# Designing a two-helix binder for Cmr5

How do you get a small protein to hold on to a surface that mixes oily side chains with charged and polar ones? Covering hydrophobic groups usually pays, but covering a polar group costs it its water, so the binder has to supply a partner in the right place. That is the problem on this largely helical face of Cmr5, a CRISPR type III-B/RAMP module-associated protein from Ignavibacteria.

Target sequence: MNKKVNQQIPKALEAIKTSKMANDDNIVDKEFKGYIASMGASIIQSGLIATLAFYSNEQSQAKKRLNLLRAIMLLIDSTSDKELLNYVLSNTNNGTNKIEIDKFEKNISTSLVALKLALRTFKQKEL

Starting binder, 65 residues: MTKKEIRETKFELAMMLSFLGALKKYHQELIDAGAPQKKIDFVRDNVENLKEDIRKVQQLLAENA

Nothing here is measured in a lab: both the structures and the verdicts on binding come from computation. Each step mutates the working design, meaning the best binder so far.

## Step 1: positions 12, 18 and 26

The mutations are E to Q at position 12, S to A at 18 and Y to E at 26. The binder's E12 forms a salt bridge with target R120, S18 touches target M1 and hydrogen-bonds to N6, and Y26 rests on target P10 and L13.

The variant is predicted to be a far poorer binder, with no reliable placement on the target. It gives up a charge, a hydroxyl and an aromatic ring at once, so the blame can't be assigned. The starting design stays.

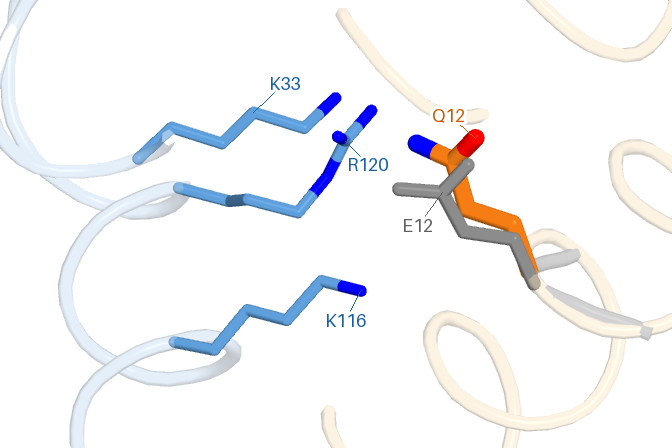
E to Q at position 12, overlaid on the earlier pose near K33, K116 and R120, with the old side chain gray, the new one orange and target residues blue. The close-ups each come from a single predicted structure, whose polar contacts are dashed; some don't hold up in repeat predictions, and the text doesn't count them.

## Step 2: positions 14, 18 and 19

Next come A to D at position 14, S to K at 18 and F to H at 19. A14 only grazes target M1, S18 contacts target M1 and N6, and F19 lies against target I9, L117, A118 and T121.

This set is expected to impair binding and is dropped. No dependable pose emerges. Histidine is smaller and more polar than phenylalanine, probably a poor match for those mostly hydrophobic neighbours, though the other mutations may contribute.

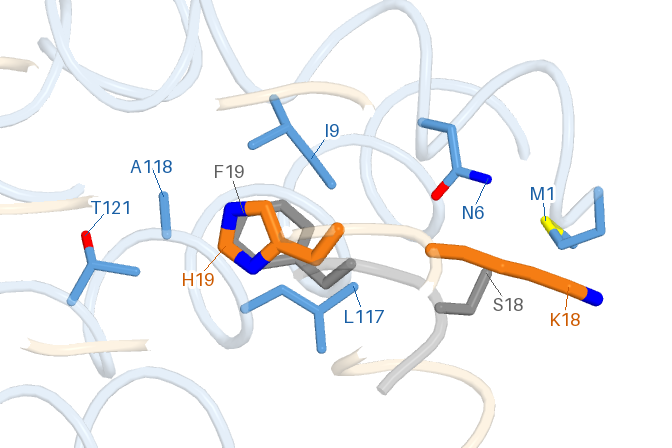
F to H at position 19 and S to K at 18, with target M1, N6, I9, L117, A118 and T121.

## Step 3: positions 15 and 18

Here we have M to E at position 15 and S to D at 18. M15 sits against target M1 and L117, while S18 has its contacts with target M1 and N6.

The pair is a predicted improvement and enters the working design. E15 still touches M1 and trades its L117 contact for a salt bridge to target K116. D18 keeps both of the serine's contacts. The new charge pair is the likeliest explanation, but neither mutation is tested alone.

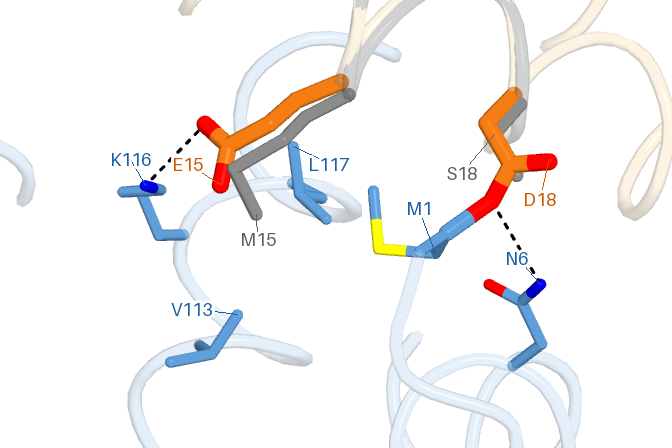
M to E at position 15 and S to D at 18, with target M1, N6, V113, K116 and L117.

## Step 4: position 22

The single mutation is A to G at position 22, in the first helix, where the alanine presses on target N6.

The modelled effect on binding is strongly favorable, and G22 is carried forward. The glycine only brushes target N6 and I9, while the binder's E15 gains contact with target L117. Glycine normally costs helix stability, so the inference is that this spot is crowded and losing a methyl group lets the helix seat better.

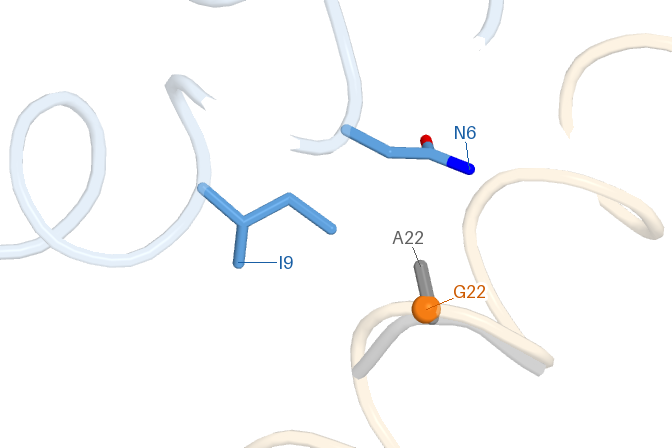
A to G at position 22, beside target N6 and I9.

## Step 5: positions 18, 19 and 42

This step combines D to N at position 18, F to D at 19 and F to Y at 42. D18 hydrogen-bonds to target N6. F19 now touches target V5 as well as I9, L117, A118 and T121, and F42 lies on target L13, K17, N26 and F122.

Together they make for a much worse predicted binder, which is discarded. The complex has no trustworthy pose. Putting a carboxylate in the hydrophobic patch around F19 is the obvious suspect, so this says little about the two milder changes.

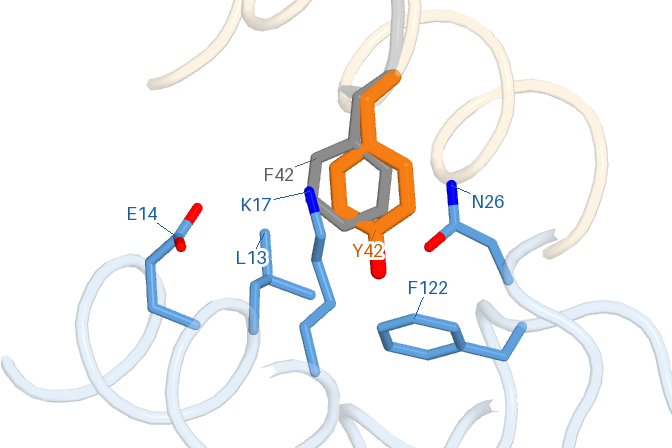
F to Y at position 42, overlaid on the earlier pose with target L13, E14, K17, N26 and F122.

## Step 6: position 58

The mutation is Q to K at position 58, a second-helix residue with no persistent target contact.

Predicted binding is on par with the working design, which keeps Q58. The lysine finds no partner either, presumably because it is too far from the target for its charge to matter.

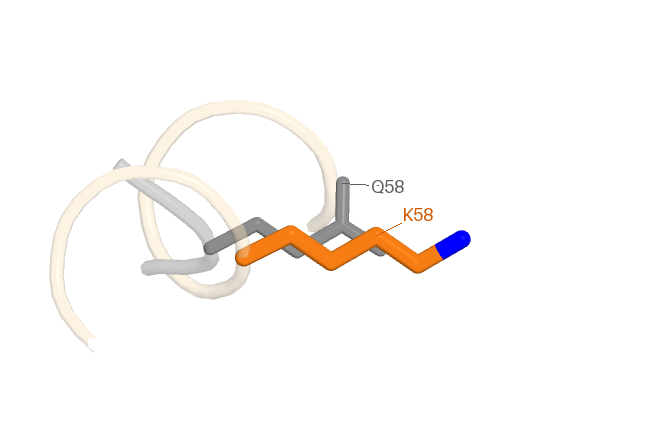
Q to K at position 58, with no target residue near enough to draw.

## Step 7: positions 15 and 19

Now it is E to A at position 15 and F to K at 19. E15 pairs with target K116 and touches L117, and F19 covers the patch formed by target V5, I9, L117, A118 and T121.

The change is expected to impair binding severely and is not kept. No convincing bound arrangement is found. Alanine can't make the salt bridge, and lysine would bring a charge into an oily patch. Either could be responsible.

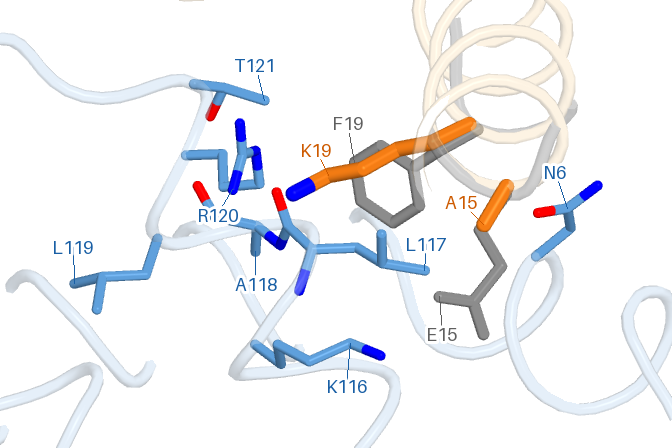
F to K at position 19 and E to A at 15, overlaid on the earlier pose near target K116, L117, A118 and T121.

## Step 8: position 14

The mutation is A to E at position 14, where the alanine currently makes no steady contact with the target.

This is a neutral change for predicted binding, and A14 stays. The glutamate also goes unpartnered. The binder's D18 loses its hydrogen bond to target N6 at no apparent cost, suggesting that this bond isn't essential.

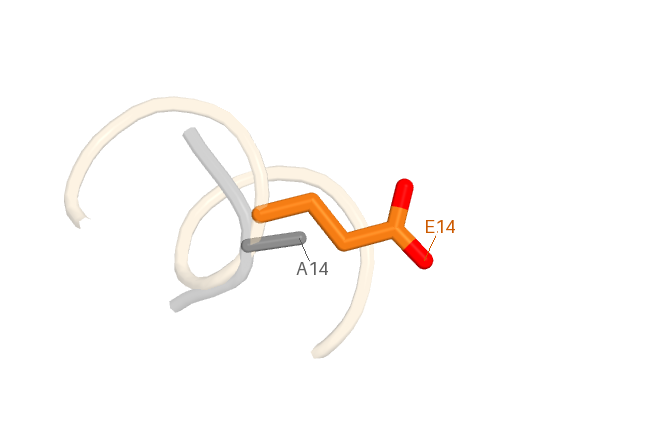
A to E at position 14, with no target residue within drawing range.

## Step 9: positions 12 and 49

Two aromatics go in: E to Y at position 12 and N to F at 49. At this point E12 only skims target K33 and R120. N49 rests on target T121 and hydrogen-bonds to its backbone.

The computed effect on binding is highly detrimental, so neither is adopted. The variant has no reliable pose. Phenylalanine's side chain can't replace the hydrogen bond, and either ring may be too bulky, but the pair doesn't separate these explanations.

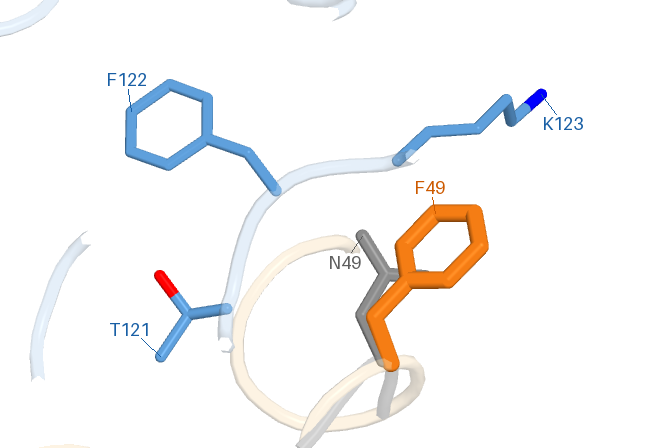
N to F at position 49, with target T121, F122 and K123.

## Step 10: position 57

The mutation is V to I at position 57, where the valine just reaches target R120.

It makes for an essentially unchanged binder in the prediction, and V57 remains. Isoleucine touches R120 just as lightly, so the extra carbon seems to add nothing at this edge of the interface.

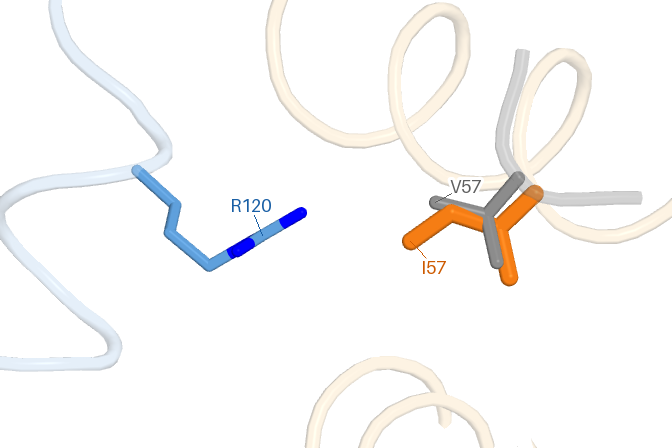
V to I at position 57, near target R120.

## Step 11: positions 23, 46 and 53

The mutations are L to F at position 23, N to V at 46 and D to E at 53. L23 and N46 both lie against target T121, and D53 forms a salt bridge with target R120.

The result is predicted to bind far more poorly and is set aside. With no dependable pose, the cause is uncertain. A larger ring and a branched nonpolar residue may disturb the fit around T121, whereas the change at 53 at least preserves the charge.

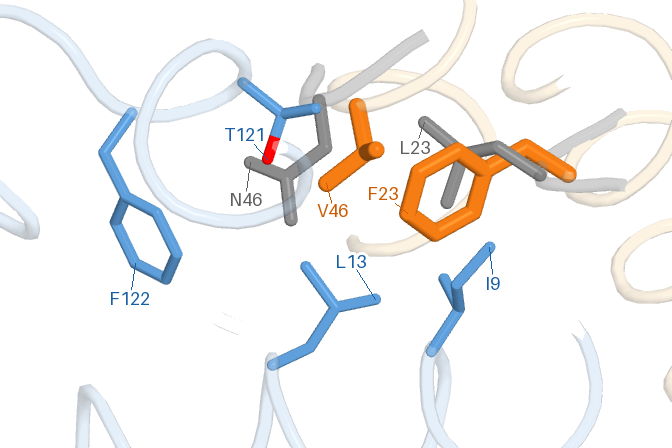
L to F at position 23 and N to V at 46, with target I9, L13, T121 and F122.

## Step 12: positions 15, 18 and 24

This step makes E to M at position 15, D to S at 18 and K to E at 24. E15 contacts target K116 and L117, D18 hydrogen-bonds to target N6, and K24 has no lasting target contact.

The combination is expected to weaken binding, and the working design stands. M15 still touches L117 and S18 still bonds to N6, while E24 contacts nothing steadily. The K116 salt bridge is the visible loss, which fits the reading of step 3 without proving it.

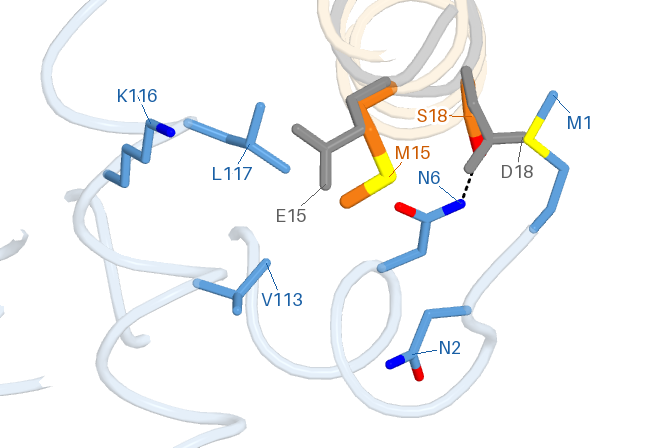
E to M at position 15 and D to S at 18, with target M1, N2, N6, V113, K116 and L117.

## Step 13: position 50

The mutation is L to Y at position 50, where the leucine packs against target T121.

It is a setback for predicted binding and is not retained. Tyrosine reaches both target R120 and T121, and the binder's N46 and N49 gain hydrogen bonds to target T121 and the F122 backbone, respectively. However, E15 loses its packing on L117, and N49 its packing on T121. These mixed changes don't clearly explain the result, though the hydroxyl may be awkward to accommodate.

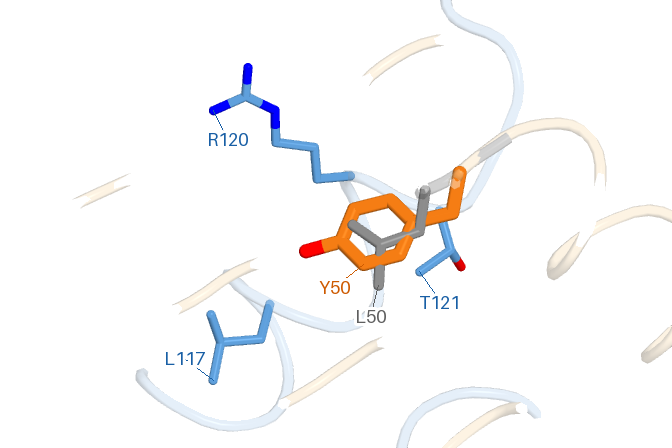
L to Y at position 50, with target L117, R120 and T121.

## Step 14: positions 45, 50 and 53

Here the mutations are D to E at position 45, L to F at 50 and D to E at 53. D45 has no steady target contact, L50 touches target T121, and D53 pairs with target R120.

The modelled effect is favorable, and all three join the working design. E45 reaches target K123 for a new salt bridge, E53 keeps the one to R120, and F50 spans R120 and T121. The binder's Y26 gains target I9 and N46 gains a hydrogen bond to T121, while N49 stops packing on T121.

Longer reach at 45 and a ring without a hydroxyl at 50 are both plausible reasons, but the credit belongs to the set. E53 also appears in step 11, so it is evidently tolerated at least in this company.

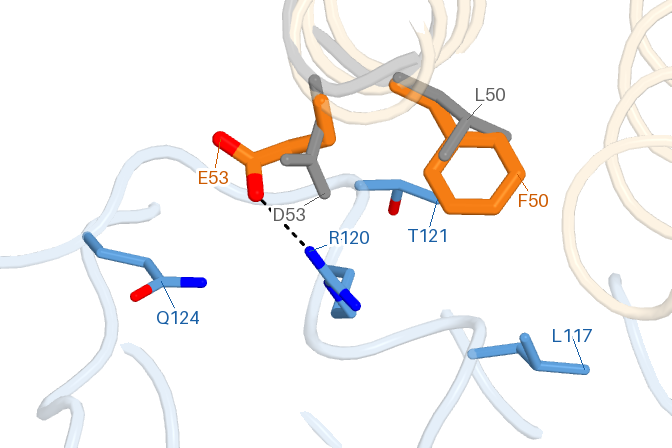
L to F at position 50 and D to E at 53, with target L117, R120, T121 and Q124.

## Step 15: position 46

The mutation is N to D at position 46. The asparagine both packs against target T121 and hydrogen-bonds to it.

This makes for a far worse predicted binder, and N46 stays. Aspartate still touches T121, but the hydrogen bond disappears. The binder's L23, Y26 and F42 lose contact with target T121, I9 and L13, respectively, despite new packing by N49, F50 and E53. The two side chains are nearly the same shape, so the likely problem is replacing a hydrogen-bond donor with a negative charge that lacks a partner.

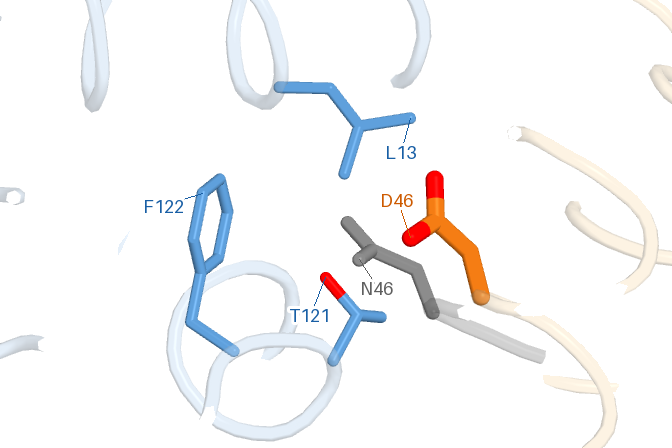
N to D at position 46, with target L13, T121 and F122.

## Step 16: positions 15, 38 and 50

The mutations are E to L at position 15, K to S at 38 and F to L at 50. E15 engages target K116 and L117, K38 has no steady target contact, and F50 covers target R120 and T121.

The variant is predicted to be a poorer binder and is dropped. L15 keeps only L117, L50 keeps only T121, and S38 stays uninvolved. The binder's N49 regains packing on T121, but Y26 loses target I9, F42 loses target L13, and N46 loses its hydrogen bond. Giving up both the salt bridge and the ring probably explains the decline, in unknown proportions.

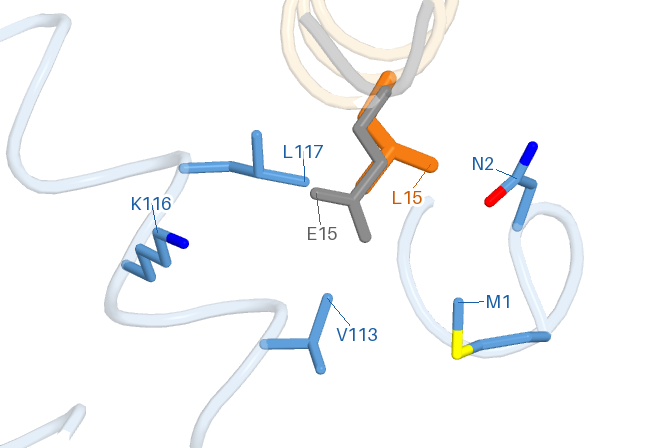
E to L at position 15, with target M1, N2, V113, K116 and L117.

## What this target wants

The best design overall comes from step 14. It carries E15, D18, G22, E45, F50 and E53, has a confidently modelled interface, and is predicted to bind far better than the start.

Final sequence: MTKKEIRETKFELAEMLDFLGGLKKYHQELIDAGAPQKKIDFVRENVENFKEEIRKVQQLLAENA

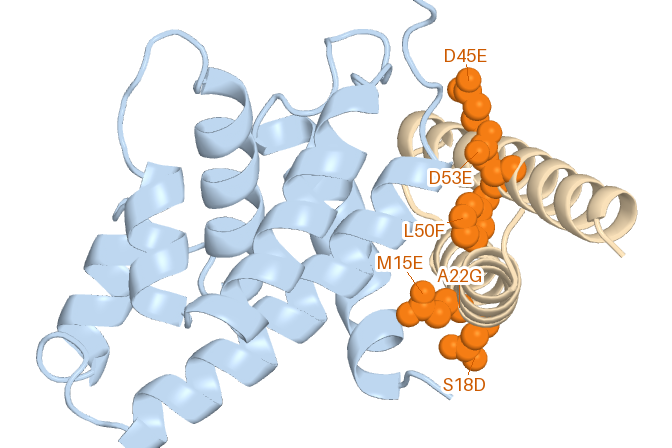
The final complex, with the target pale blue, the binder pale orange and side chains that differ from the start as orange spheres.

The predictions favor a hydrophobic centre. The binder's F19 covers target V5, I9, L117, A118 and T121, with Y26 and F42 extending the contact across target L13, and L23 and F50 flanking T121. Every variant lacking F19 fares worse, though each has other mutations too.

Around that centre, they favor acidic residues that reach the target's basic ones: binder E15 to K116, E12 and E53 to R120, and E45 to K123. The binder's D18 supplies hydrogen bonds to target N6 and the N2 backbone. Beside target T121 the preference is for neutral amides, N46 and N49.

The clearest single-mutation lessons are to keep binder position 22 as small as possible and to avoid aspartate at 46 and tyrosine at 50. Polar or charged residues at 19 also look unfavorable, while the substitutions tried alone at 14, 57 and 58 make little predicted difference.